Side-chain edits in a minibinder against a Nudix hydrolase domain

The target was a Nudix hydrolase domain-containing protein from Actinomycetes.

Target sequence: MSGAAWEPDEETKRPRHKVTGDVHLLLRRGDRVLFGRRQNTGFEDGAWHLPSGHLEAGESVVAALIREAEEEIGVVVEPGDVGFSHVMHNSSAGGRVAFFFTVTEWEGEPVNREPEKCSALGWFAVDELPEHMIGYCEVAMQHVAEGKPFSVYGW

Starting minibinder: GEYVDFDLDDYGFDTDKMELVEYEEKGDDLVVLAFKQGNKQLFIVKDGDKAYVFVLIENEDSDLPYFDLLVISAELFEEVEERLSDVINNR

All structures and binding effects described here were predicted by computation, and none was measured.

In round 1, Val45Tyr, placed in the starting design, shifted predicted binding very unfavorably. Val45, on the binder's third strand, had rested against target Phe84 and Pro149, whereas the tyrosine variant could not be placed reliably. The site probably lacked room for a large ring. The start remained the working design.

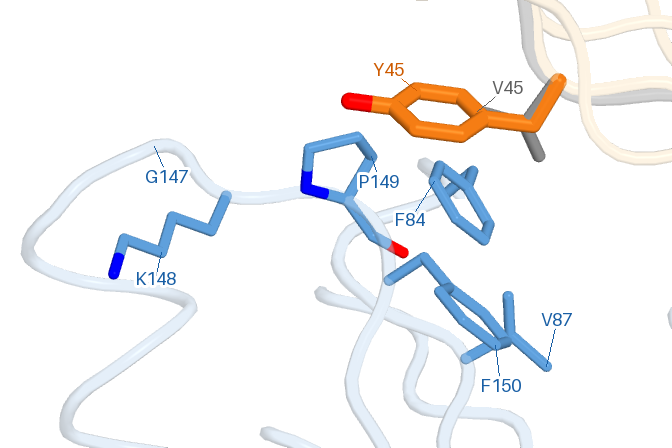
Val45Tyr laid onto the earlier pose, with the old side chain gray, the new one orange and target residues, including Phe84 and Pro149, blue. These views use one predicted model apiece and draw its polar contacts as dashes; the text goes by what most predictions agree on, which may be fewer bonds.

The predicted outcome of Tyr66Phe in round 2 was a less stable complex. Tyr66, on the binder's fifth strand, had lain against target Lys18. Only a hydroxyl was removed, suggesting a useful polar role for it, but the variant gave no dependable pose to check that against. Tyrosine stayed.

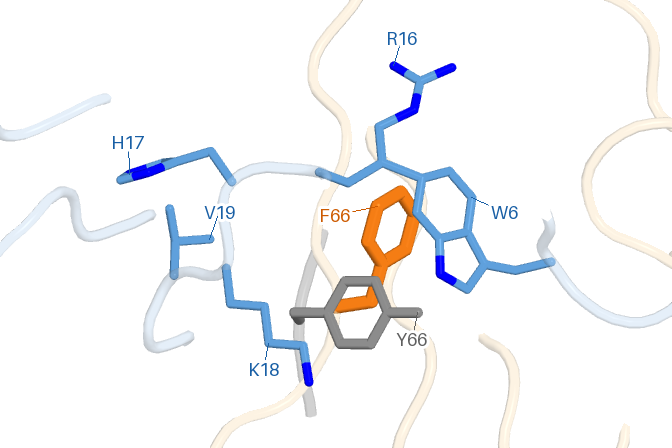
Tyr66Phe with target Trp6, Arg16, His17, Lys18 and Val19.

After Asn59Asp + Phe67Leu in round 3, predicted affinity stood far above that of the working design. Binder loop residue Asn59 had only grazed target Lys18, while the negatively charged aspartate formed a salt bridge with it. On the fifth strand, Phe67 had covered target Val19, Gly21, Leu55, Val97 and Phe99. The smaller leucine kept Val19 and Val97 and added a backbone-to-backbone hydrogen bond with target His17. The binder also shifted, bringing its Tyr11 against target Trp6 and its Lys36 against target Gly58 and Glu59. Neither edit could be credited alone, and both were carried forward.

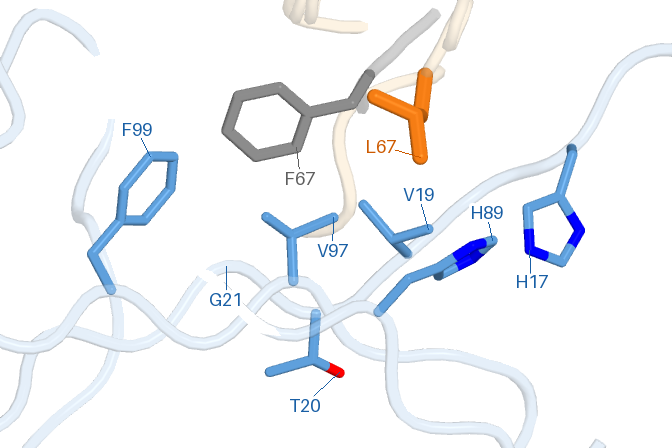
Phe67Leu with target residues including His17, Val19, Val97 and Phe99.

For round 4's Asn39Met + Phe43Tyr variant, computed binding strength shrank sharply. Binder loop residue Asn39 had brushed target Ala5, and methionine found no lasting partner. On the third strand, Phe43 had sat among target Val61, Phe84 and Phe99. Tyrosine lost Phe84, and binder Lys36 lost contacts along the target's Gly58 to Ser60 loop. A hydroxyl may have been unwelcome in that greasy patch, though the paired edit left the blame uncertain. Both were dropped.

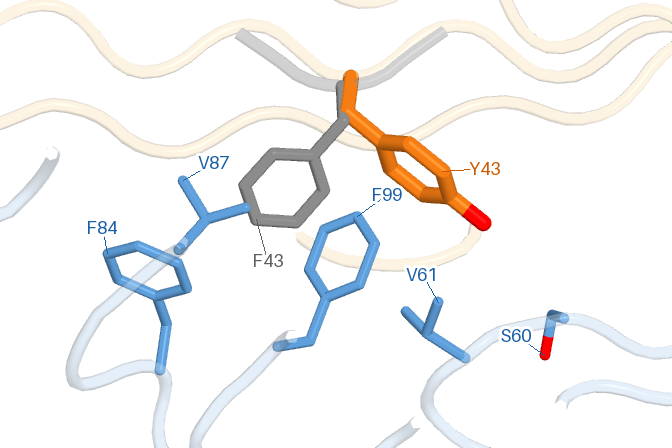
Phe43Tyr with target residues including Val61, Phe84 and Phe99.

Glu22Phe, introduced into the working design in round 5, shifted predicted binding favorably. The glutamate, on the binder's first strand, had hardly reached target Val62, Val82, Gly83 and Phe84. Phenylalanine settled against all of them and Phe101 too. Binder Phe43 also reached target Phe101, while binder Glu24 stopped packing against target Phe84. An aromatic ring presumably suited this nonpolar surface better than a carboxylate, which prefers water. The edit was kept.

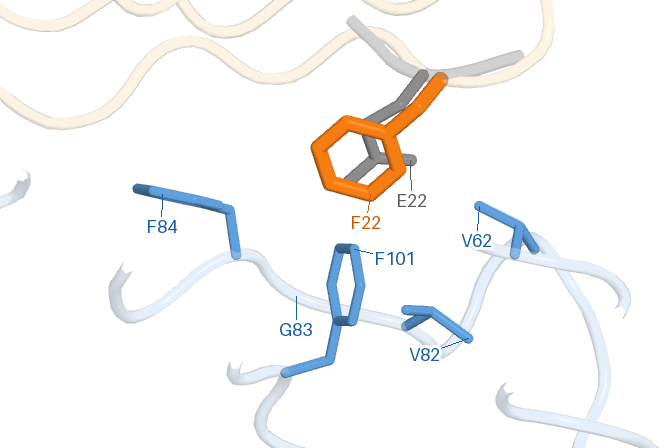
Glu22Phe with target Val62, Val82, Gly83, Phe84 and Phe101.

The modelled outcome of Val32Ala + Leu56Val in round 6 was a strongly destabilized complex. On the binder's second strand, alanine still touched target Phe84 as Val32 had, but on the fourth, valine lost the contact Leu56 had made with target Phe99. Binder Phe22 slipped off target Val82 and Gly83, and binder Lys26 lost its hydrogen bond to the target's Phe84 backbone. Both edits removed hydrophobic bulk, so either could have loosened the fit. Neither was kept.

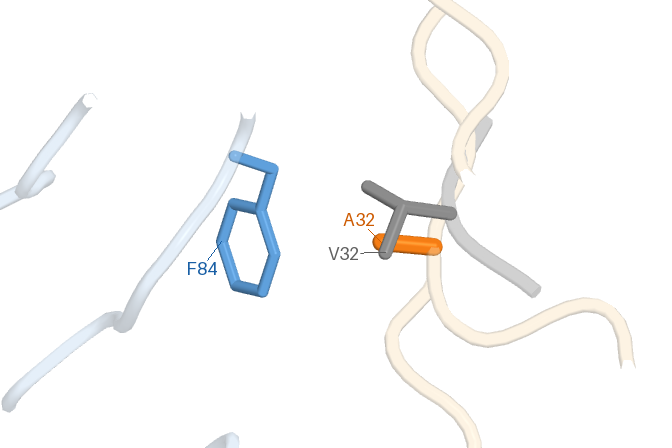
Val32Ala with target Phe84.

Expected affinity after Phe43Val + Asp47Gly, in round 7, stood below that of the working design. Both sat on the binder's third strand. Valine held on to target Phe99 but gave up Val61, Phe84 and Phe101, and glycine lost the aspartate's contact with target Pro149. Reduced packing was a plausible cause, as was glycine's flexibility within a strand. The pair was set aside.

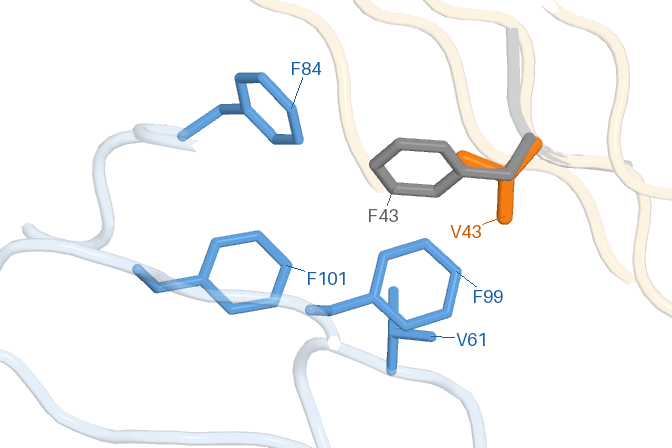
Phe43Val with target Val61, Phe84, Phe99 and Phe101.

For the Leu69Phe variant in round 8, predicted binding strength persisted at about the same level. Leu69, on the binder's fifth strand, had touched target His89 and Phe150, while phenylalanine touched only Phe150. The position seemed to accept either hydrophobic side chain without rewarding extra size, and leucine stayed.

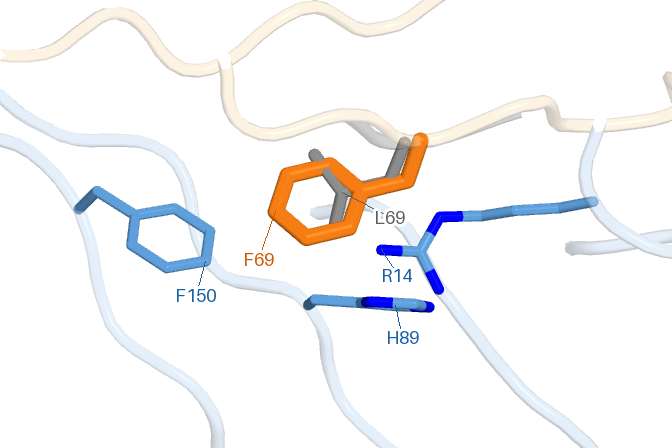
Leu69Phe with target Arg14, His89 and Phe150.

In round 9, putting Val45Asp into the working design moved predicted binding a long way in the unfavorable direction. No trustworthy bound arrangement emerged. Since the valine had nestled against target Phe84 and Pro149, the likely problem was burying a charge beside nonpolar groups. Together with the tyrosine result, this suggested a site that wanted something both compact and hydrophobic. Valine was retained.

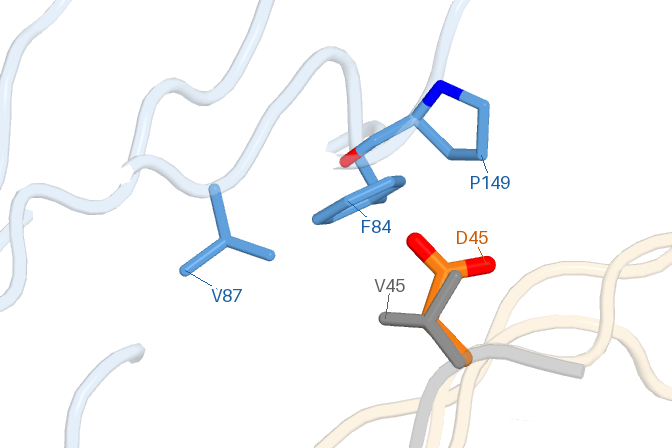
Val45Asp laid onto the earlier pose, with target Phe84, Val87 and Pro149.

The computed outcome of Ile57Val in round 10 was an essentially unchanged complex. Ile57, on the binder's fourth strand, had reached target Trp6, and the shorter valine made no consistent target contact. That touch apparently contributed little. The working design kept isoleucine.

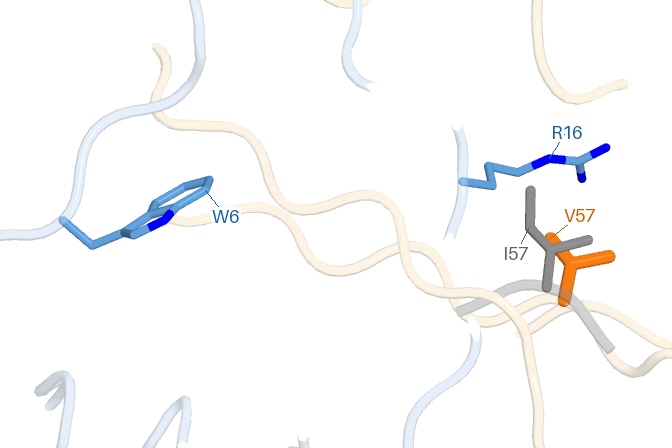
Ile57Val with target Trp6 and Arg16.

Following Tyr11Leu + Leu64Phe in round 11, predicted affinity fell below the working design's. Binder loop residue Tyr11 had leaned on target Trp6, which leucine failed to do. On the fifth strand, phenylalanine preserved Leu64's contacts with target Lys18 and Val19 and added Thr20, but binder Tyr66 came away from target Trp6 and Pro8. The losses around Trp6 may have outweighed the gain, although the edits were not tested separately. Both were discarded.

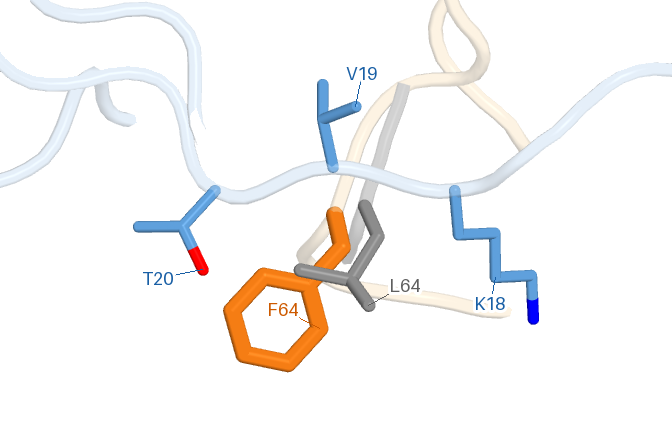
Leu64Phe with target Lys18, Val19 and Thr20.

With Phe22Val in round 12, modelled binding strength shrank. Where the binder's ring had covered target Val62, Val82, Gly83, Phe84 and Phe101, valine merely skimmed Val62, Phe84 and Phe101. Binder Phe43 also lost target Phe101. Both glutamate and valine had now fallen short of phenylalanine, so the patch seemed to need size and reach as well as hydrophobicity. Phe22 stayed.

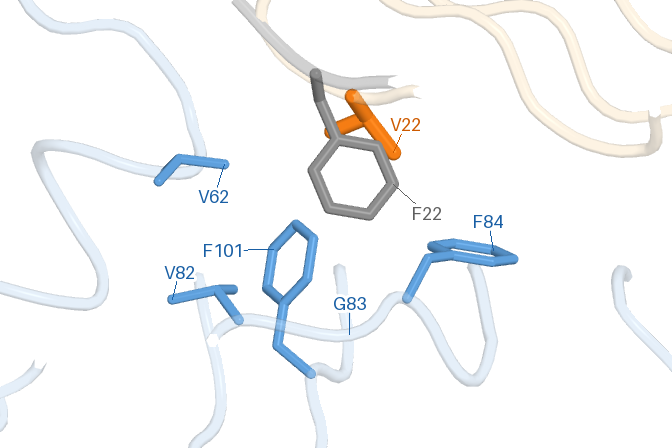
Phe22Val with target Val62, Val82, Gly83, Phe84 and Phe101.

Gln41Arg + Leu67Val, placed in the working design in round 13, shifted predicted binding very unfavorably. Gln41, on the binder's third strand, had hydrogen-bonded to the backbone of target Glu59 and Val61 while resting on Ser60. Arginine kept only the bond to Glu59. At binder position 67, valine retained target Val19 and Val97 but lost His89 and the backbone bond to His17. Glutamine's amide can both donate and accept hydrogen bonds, unlike arginine's side chain, and valine is shorter than leucine, so either edit could have been costly. Neither went forward.

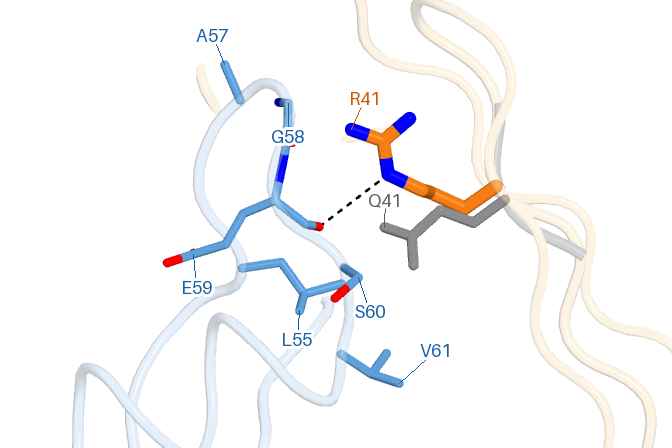
Gln41Arg with target residues including Glu59, Ser60 and Val61.

The predicted result of Leu56Ala in round 14 was a much less stable complex. Alanine could not span the gap from the binder's fourth strand to target Phe99. Binder Lys36 also lost target Glu59 and Ser60, and binder Gln41 lost Ser60. This lone edit suggested that leucine supported the surrounding interface, and that shortening it could have accounted for much of the loss in round 6. Leucine was retained.

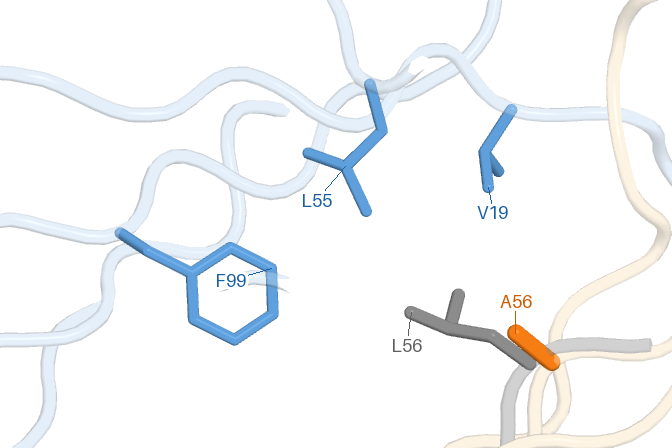
Leu56Ala with target Val19, Leu55 and Phe99.

Computed affinity after Leu67Asn in round 15 stood lower than the working design's. Leucine had bonded to the backbone of target His17 and lain against Val19, His89 and Val97, whereas asparagine only just met Val19. The binder moved, breaking its Asp59 salt bridge to target Lys18 and its Tyr11 contact with target Trp6. Asparagine is close to leucine in size, so polarity was the likelier problem. The edit was dropped.

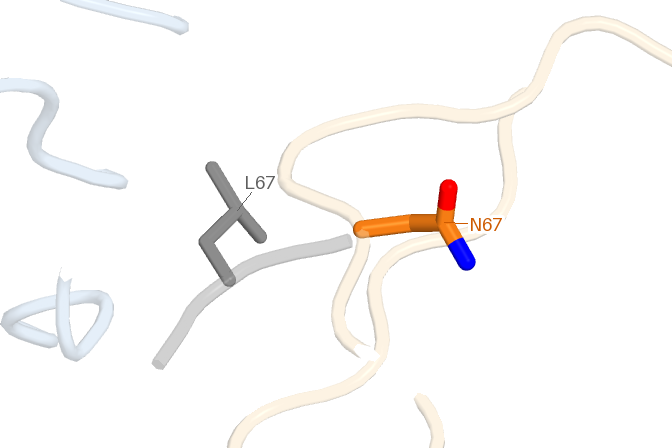
Leu67Asn with the old binder laid onto the new pose and no target residue near enough to draw.

For the Pro65Phe variant in round 16, predicted binding strength grew. Pro65, on the binder's fifth strand, had touched target Val19 and shared a backbone hydrogen bond with it. Phenylalanine kept the bond and moved the side-chain contact to target Leu55. That hydrophobic pairing, perhaps helped by a residue better suited to a strand, seemed to outweigh losses elsewhere, including binder Lys36's hydrogen bond to target Gly58. The edit joined the working design.

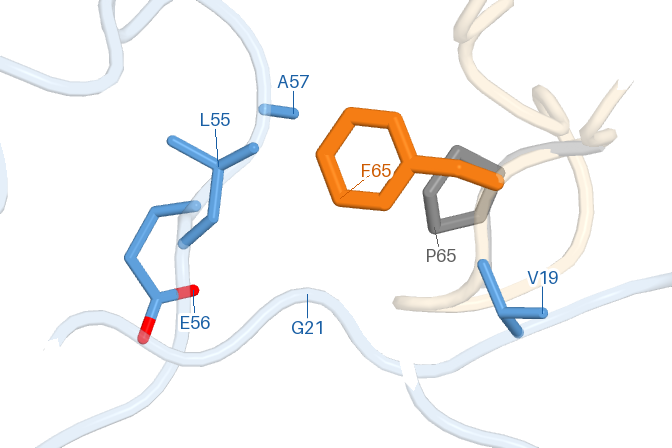
Pro65Phe with target residues including Val19, Gly21 and Leu55.

In round 17, Leu67Met left the working design's predicted binding about where it was. Like leucine, methionine made the backbone bond to target His17 and lay against Val19, His89 and Val97, though it no longer packed against His17 itself. A flexible hydrophobic chain of similar size appeared to be an adequate substitute. Leucine stayed.

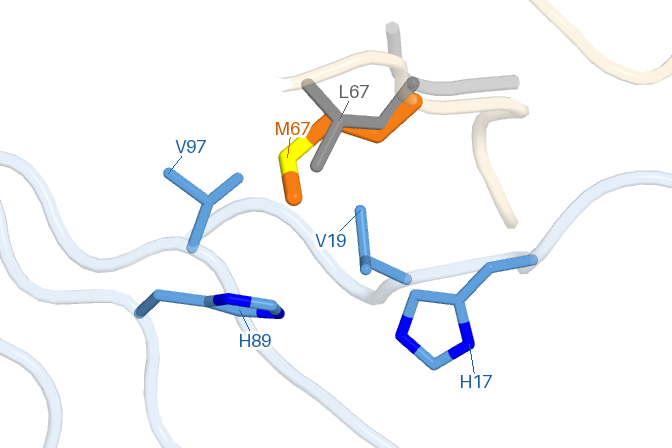
Leu67Met with target His17, Val19, His89 and Val97.

The best design overall carried Glu22Phe + Asn59Asp + Pro65Phe + Phe67Leu. It was predicted to bind far better than the start, with a confidently modelled interface.

Final minibinder: GEYVDFDLDDYGFDTDKMELVFYEEKGDDLVVLAFKQGNKQLFIVKDGDKAYVFVLIEDEDSDLFYLDLLVISAELFEEVEERLSDVINNR

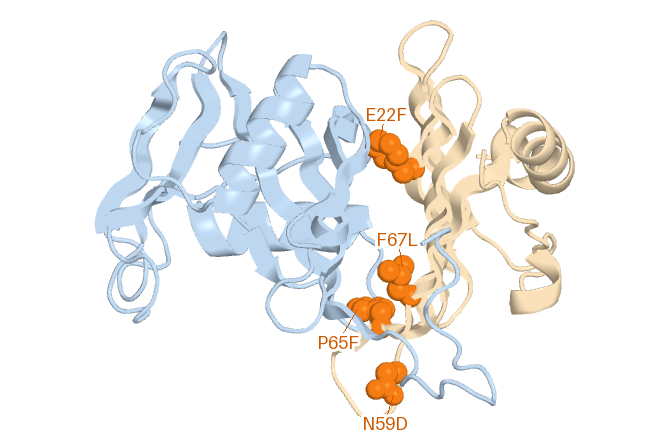
The whole final complex, with the target pale blue, the binder pale orange and side chains that differ from the start as orange spheres.

Overall, the predictions favored a binder sheet with hydrophobic side chains closely sized to the target surface around Phe84 and Phe99. That meant an aromatic ring at binder position 22, a compact valine at 45 and leucine's reach at 56. Phenylalanine at 43 also looked useful, though it was only changed in paired edits. On the fifth strand, they favored phenylalanine at 65, tyrosine at 66 and leucine or methionine at 67, with backbone bonds to target His17 and Val19. Binder Asp59 beside target Lys18, and binder Gln41 against the backbone of target Glu59 and Val61, supplied polar contacts, again with evidence only from paired edits.

Binder positions 57 and 69 tolerated the hydrophobic swaps tried. The things to avoid, by these predictions, were bulk or charge at 45, shorter side chains at 22 and 56, removal of the hydroxyl at 66 and a small polar residue at 67.